# Interface edits in a minibinder against a DUF4468 domain-containing protein

Target, a DUF4468 domain-containing protein: MENSLKGFLILLIATICSSHNTFAGDKTPINNTIDSVAAIKKIRADFTLINKQLKFFRKRTKDAFGMSAEGGVVTGYYSKGALKKIHCVFYGETGKTEADYYLNNKNLFFLYKKETVYDKPISLKGFKIKNSTEYRYYLSGGKVIKKIIKPNTSLLLSYSQIEAELEQIMALLDEK

Starting 64-residue minibinder: MSKFDPEEERLVRARAMRLAKFLFRQDPSYREEFERALKASGGDYAVVYVLMRDLYLAYMARHR

The site combined a stretch of target strands and loops, including Asp63, Phe65, Glu70 to Val73 and Tyr91, with the target loop from Ile122 to Phe127. Binder helices 1 and 3 each reached both regions. All structures and binding outcomes described here were computed rather than measured.

Each step edited the working design, the best binder up to that point, and was compared with it.

## Helix 1 and the target strands

In step 1, p.Phe4Tyr and p.Arg18Leu increased predicted affinity, and both were kept. Binder Arg18 had formed a salt bridge with target Asp63 and a hydrogen bond to the Gly72 backbone. Leu18 instead lay against target Asp63, Phe65, Gly71, Gly72, Val73 and Tyr91, a largely nonpolar patch plausibly suited to leucine, while binder Lys21 paired with Asp63. Binder Tyr4 reached target Lys125, whereas Phe4 had lacked a stable partner. Either edit could have supplied the gain.

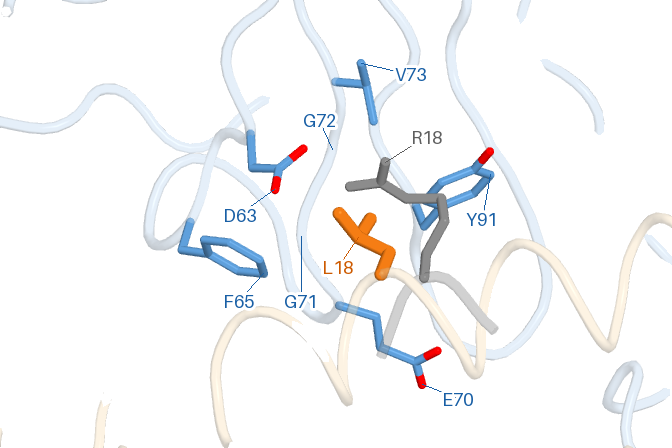
The p.Arg18Leu edit (old side chain gray, new orange) with target Asp63, Phe65, Val73 and Tyr91 (blue). Only one of the repeated predictions is pictured each time, with dashes for its possible hydrogen bonds; some don't hold up in repeat predictions, and the text doesn't count them.

Step 2, p.Leu18Arg with p.Arg64Gln, reduced predicted binding and was discarded. Binder Arg18 regained its salt bridge to target Asp63 but lost contact with Phe65, Gly71 and Val73. Binder position 64 had only grazed the target, so the lost packing was the likelier cause.

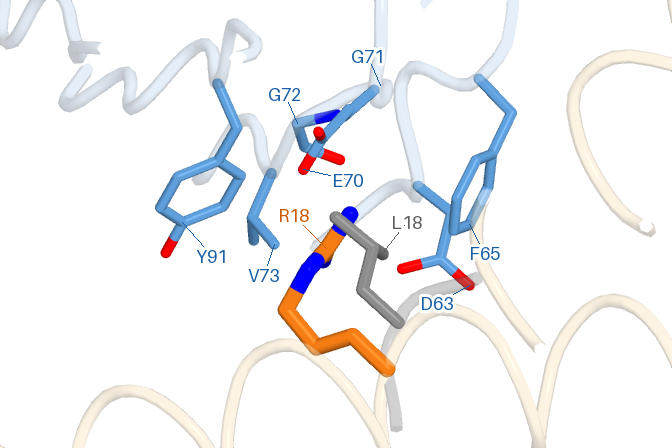
The p.Leu18Arg edit with target Asp63, Phe65, Val73 and Tyr91.

## Around target Glu70 and Phe65

Step 3, p.Tyr49His, came out behind in the prediction and was not kept. Histidine preserved the hydrogen bond to target Glu70 but not tyrosine's packing against Glu70, Ile122 and Ser123, suggesting that the larger ring mattered.

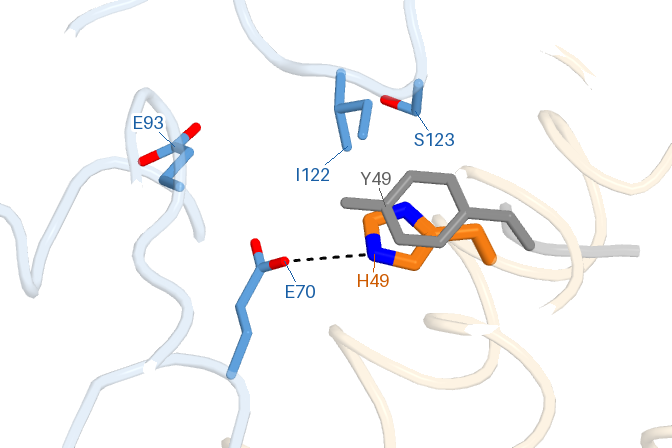
The p.Tyr49His edit with target Glu70, Ile122 and Ser123.

In step 4, p.Leu19Phe and p.Phe22Asp were predicted to be strongly deleterious and were dropped. Binder Leu19 had rested on target Glu70, and binder Phe22 on target Phe65. The variant could not be placed reliably, leaving no new contacts to interpret. Crowding at position 19, or an acid replacing a ring near acidic target residues, may have been responsible.

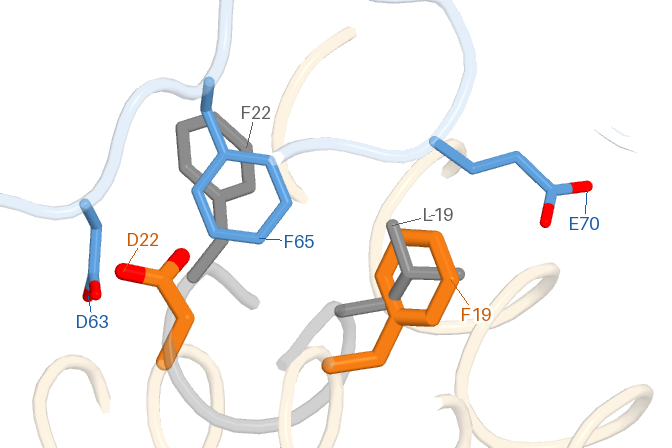
The p.Leu19Phe and p.Phe22Asp edits with target Asp63, Phe65 and Glu70.

## The binder's N-terminal region

Step 5, p.Leu11Glu, improved predicted binding and entered the working design. Leucine had touched target Phe127, whereas glutamate formed a salt bridge with target Lys96 and a hydrogen bond with Tyr118, partners well matched to a carboxylate. Binder Tyr4 and Arg15 also gained hydrogen bonds to the target backbone at Ile122 and Gly95, respectively.

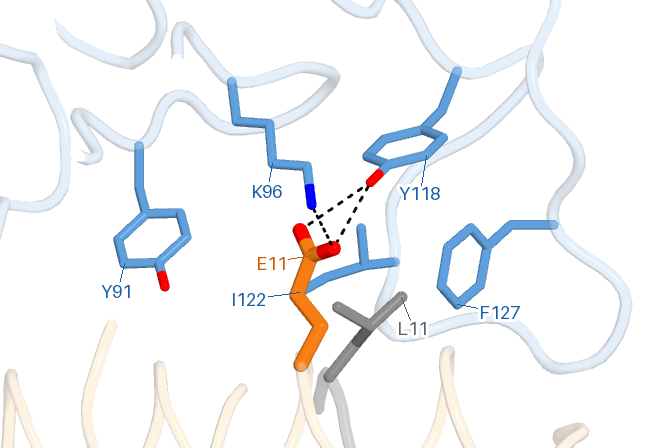
The p.Leu11Glu edit with target Lys96, Tyr118 and Phe127.

In step 6, p.Ser2Glu and p.Glu8Gln came out ahead in the prediction and were carried forward. Binder Ser2 had only brushed target Lys125; Glu2 lay along Lys125 and Gly126 and hydrogen-bonded to the Gly126 backbone. Binder Gln8 stayed against target Phe127 and added a hydrogen bond to its backbone. Both may have secured this loop, but their effects were not separated.

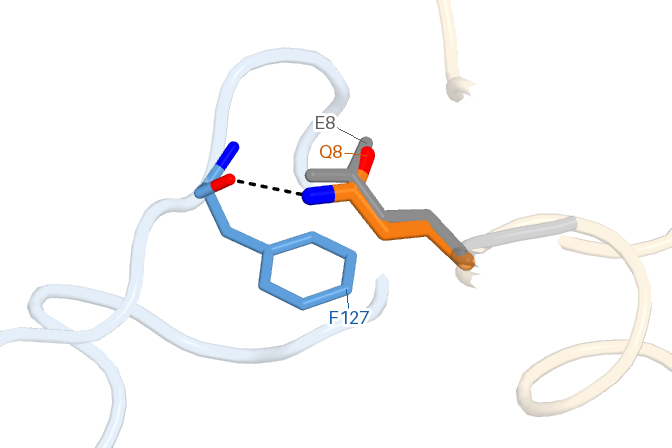
The p.Glu8Gln edit with target Phe127.

## Positions along helices 1 and 3

Step 7 combined p.Gln8Ser with p.Tyr49Arg, and predicted affinity decreased sharply. Binder Ser8 lost the hydrogen bond to target Phe127. Binder Arg49 formed a salt bridge with target Glu70 and still touched Ile122, but neither it nor binder Ala46 packed against target Ser123. Either loss could have contributed, and neither edit was retained.

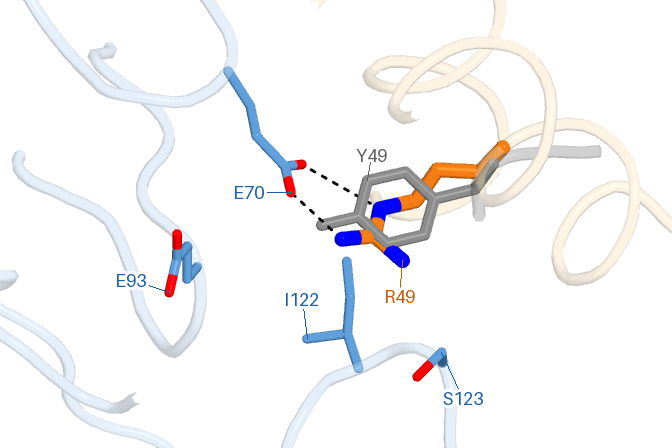
The p.Tyr49Arg edit with target Glu70, Ile122 and Ser123.

Step 8, p.Arg10Glu, was predicted to be neutral and was not adopted. Neither side chain made lasting contact with the target, which probably explained the tolerance of a charge reversal.

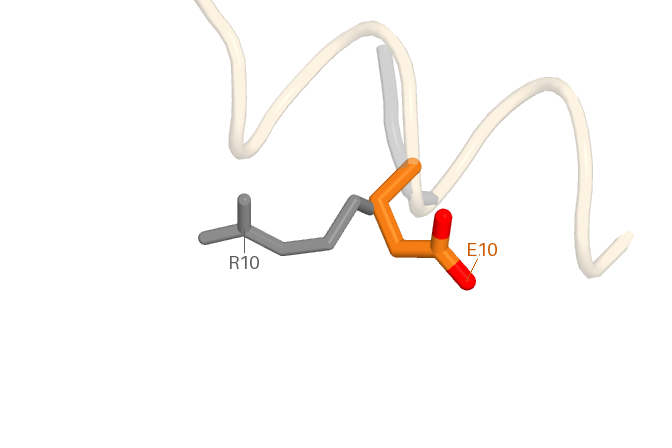
The p.Arg10Glu edit, with no target residue near enough to be drawn.

With p.Tyr49Leu and p.Arg64Leu in step 9, predicted binding was reduced, and the working design stood. Binder Leu49 could not hydrogen-bond to target Glu70 and scarcely reached Ile122 and Ser123. Binder position 64 had little contact to lose, so the result suggested that hydrophobicity alone was insufficient at position 49.

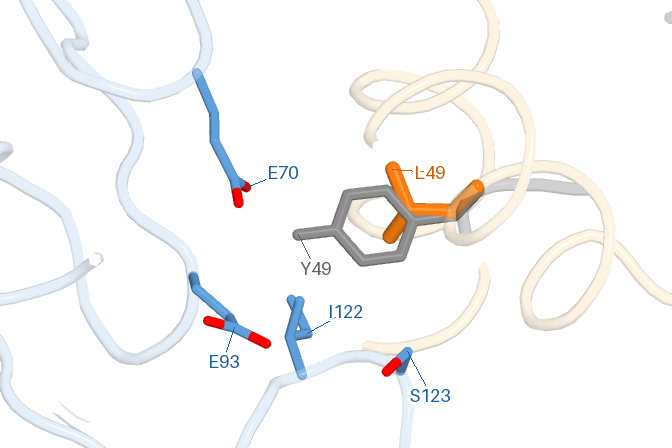
The p.Tyr49Leu edit with target Glu70, Ile122 and Ser123.

## Helix 1 and the preceding loop

Step 10, p.Gln8Glu with p.Glu11Leu, fell far behind in the prediction and was rejected. Binder Glu8 formed a salt bridge with target Lys128 and a hydrogen bond to the Gly126 backbone. Binder Leu11 settled on target Ile122 and Phe127, abandoning Tyr91, Lys96 and Tyr118. The new contacts apparently did not compensate for those lost.

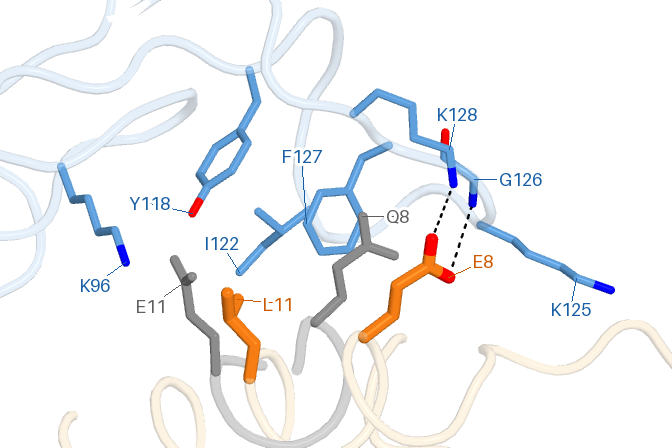
The p.Gln8Glu and p.Glu11Leu edits with target Lys96, Tyr118, Phe127 and Lys128.

In step 11, p.Glu2Ser and p.Glu11Val decreased predicted affinity and were set aside. Binder Ser2 no longer bonded to target Gly126, and binder Val11 touched only target Phe127. Each edit removed polar interactions, so the cost could not be assigned to one.

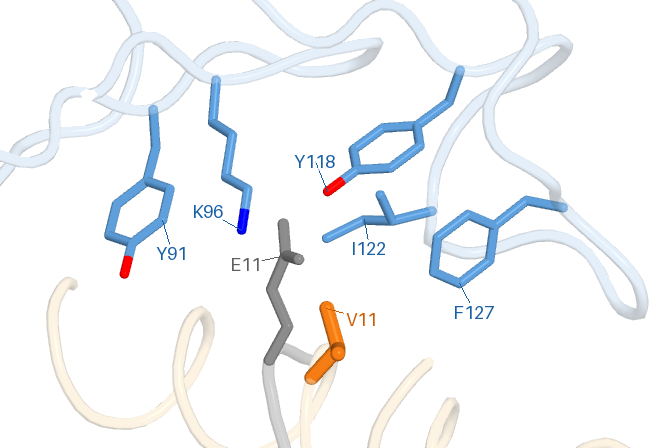
The p.Glu11Val edit with target Lys96, Tyr118 and Phe127.

Step 12, p.Tyr4Arg with p.Leu18Arg, greatly reduced predicted binding and was discarded. Binder Arg4 stayed on target Lys125 but lacked tyrosine's contact with Phe127 and its hydrogen bonds to the Ile122 and Ser123 backbone. Binder Arg18 kept only target Val73 and Tyr91. The pair probably loosened both regions of the site at once.

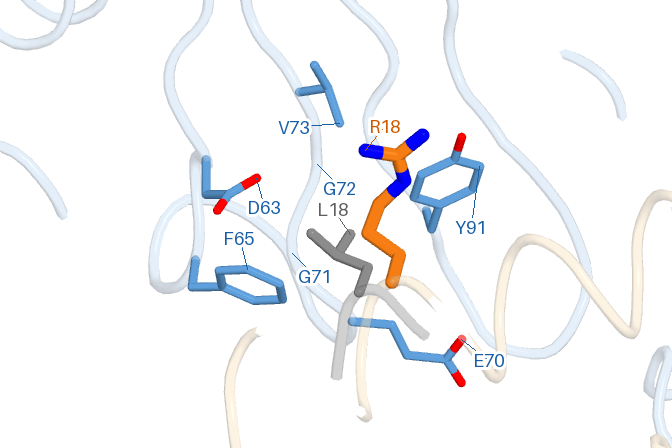
The p.Leu18Arg edit with target Phe65, Gly71, Val73 and Tyr91.

In step 13, p.Gln8Ser and p.Glu11Val were predicted to be highly deleterious and were not kept. Both shorter side chains touched target Phe127, but the polar bonds to its backbone and to target Lys96 and Tyr118 disappeared. The drop exceeded that of step 11, which shared Val11, hinting that binder Gln8 mattered more than Glu2 in this background.

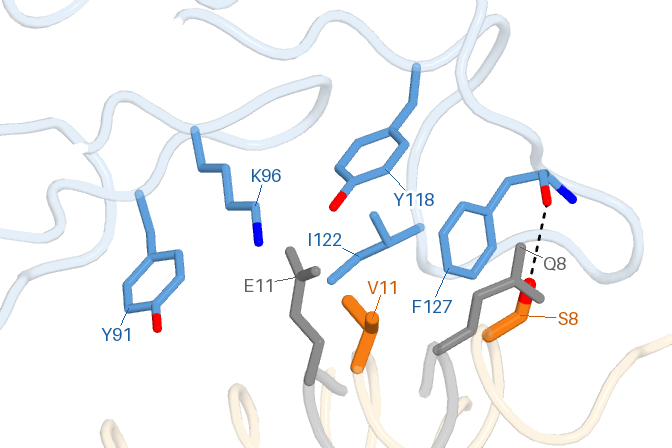
The p.Gln8Ser and p.Glu11Val edits with target Lys96, Tyr118 and Phe127.

Step 14 paired p.Glu2Ser with p.Leu18Arg; predicted affinity decreased steeply, and both were dropped. Binder Arg18 hydrogen-bonded to target Tyr91 but left Asp63, Gly71 and Gly72. Binder Ser2 lost target Gly126, and binder Glu11 lost packing as well. Although never tested alone, Arg18 was on the losing side of every comparison with Leu18.

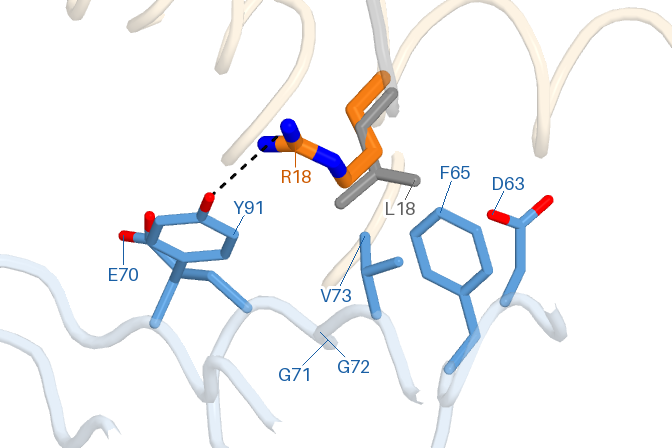
The p.Leu18Arg edit with target Asp63, Gly71, Gly72 and Tyr91.

Step 15, p.Leu18Tyr, came out far behind in the prediction and was rejected. Tyrosine added a hydrogen bond to the target Gly72 backbone but lost leucine's contacts with Asp63 and Phe65. Like arginine, it may have been too large and polar for this patch.

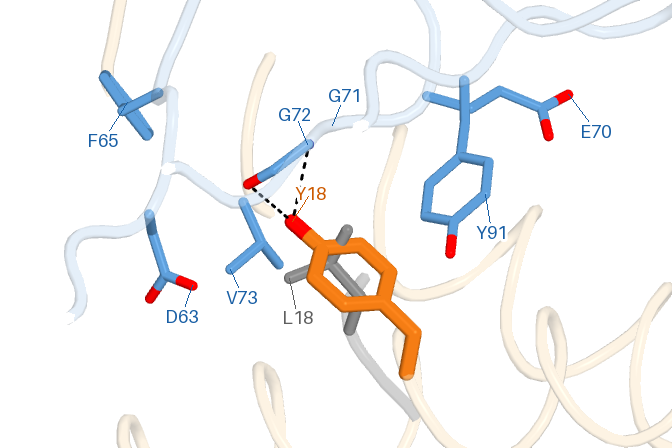
The p.Leu18Tyr edit with target Asp63, Phe65, Gly72 and Tyr91.

## Helix 3 at target Glu70

In step 16, p.Tyr49Arg alone strongly reduced predicted binding and was not retained. The salt bridge to target Glu70 formed again, while binder positions 46 and 49 lost target Ser123. This edit therefore sufficed for a large decline like that of step 7, probably because charge pairing could not replace the ring's packing.

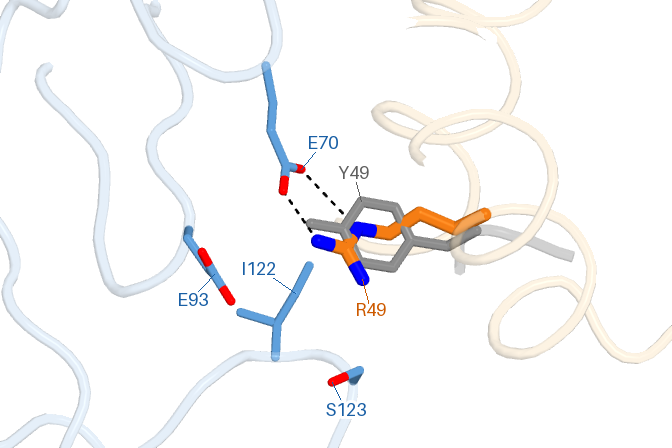
The p.Tyr49Arg edit with target Glu70, Glu93, Ile122 and Ser123.

## The whole interface

The best design was that of step 6, carrying p.Ser2Glu, p.Phe4Tyr, p.Glu8Gln, p.Leu11Glu and p.Arg18Leu. Its predicted binding was greatly improved over the start, and its interface was modelled with confidence.

Final sequence: MEKYDPEQEREVRARAMLLAKFLFRQDPSYREEFERALKASGGDYAVVYVLMRDLYLAYMARHR

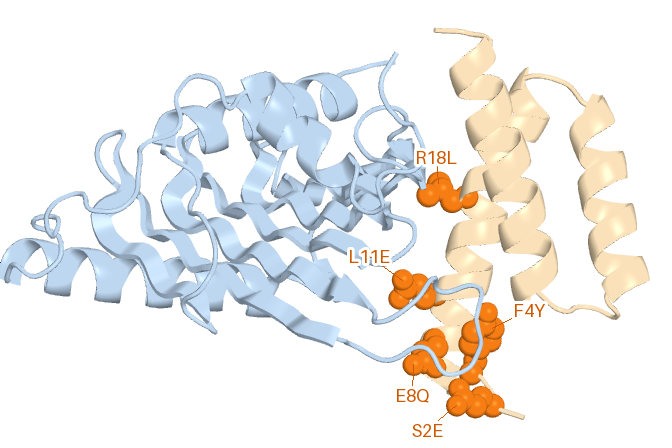
The final complex, with the target pale blue, the binder pale orange and side chains differing from the start as orange spheres.

The predictions favored a compact aliphatic leucine at binder position 18, over target Phe65, Val73 and Tyr91; a glutamate at position 11, facing target Lys96 and Tyr118; and a tyrosine at position 49, spanning target Glu70, Ile122 and Ser123. On evidence from paired edits only, they also favored binder Glu2, Tyr4 and Gln8, which hydrogen-bonded to the target loop's backbone. Binder Arg15, Lys21, Arg25 and Arg53 complemented the acidic target residues Asp63, Glu70 and Glu93, but were never varied.

The predictions disfavored arginine or tyrosine at binder position 18, leucine or valine at 11, histidine, leucine or arginine at 49, and Phe19 combined with Asp22. A new salt bridge or hydrogen bond generally failed to improve predicted binding when it came at the expense of broad packing.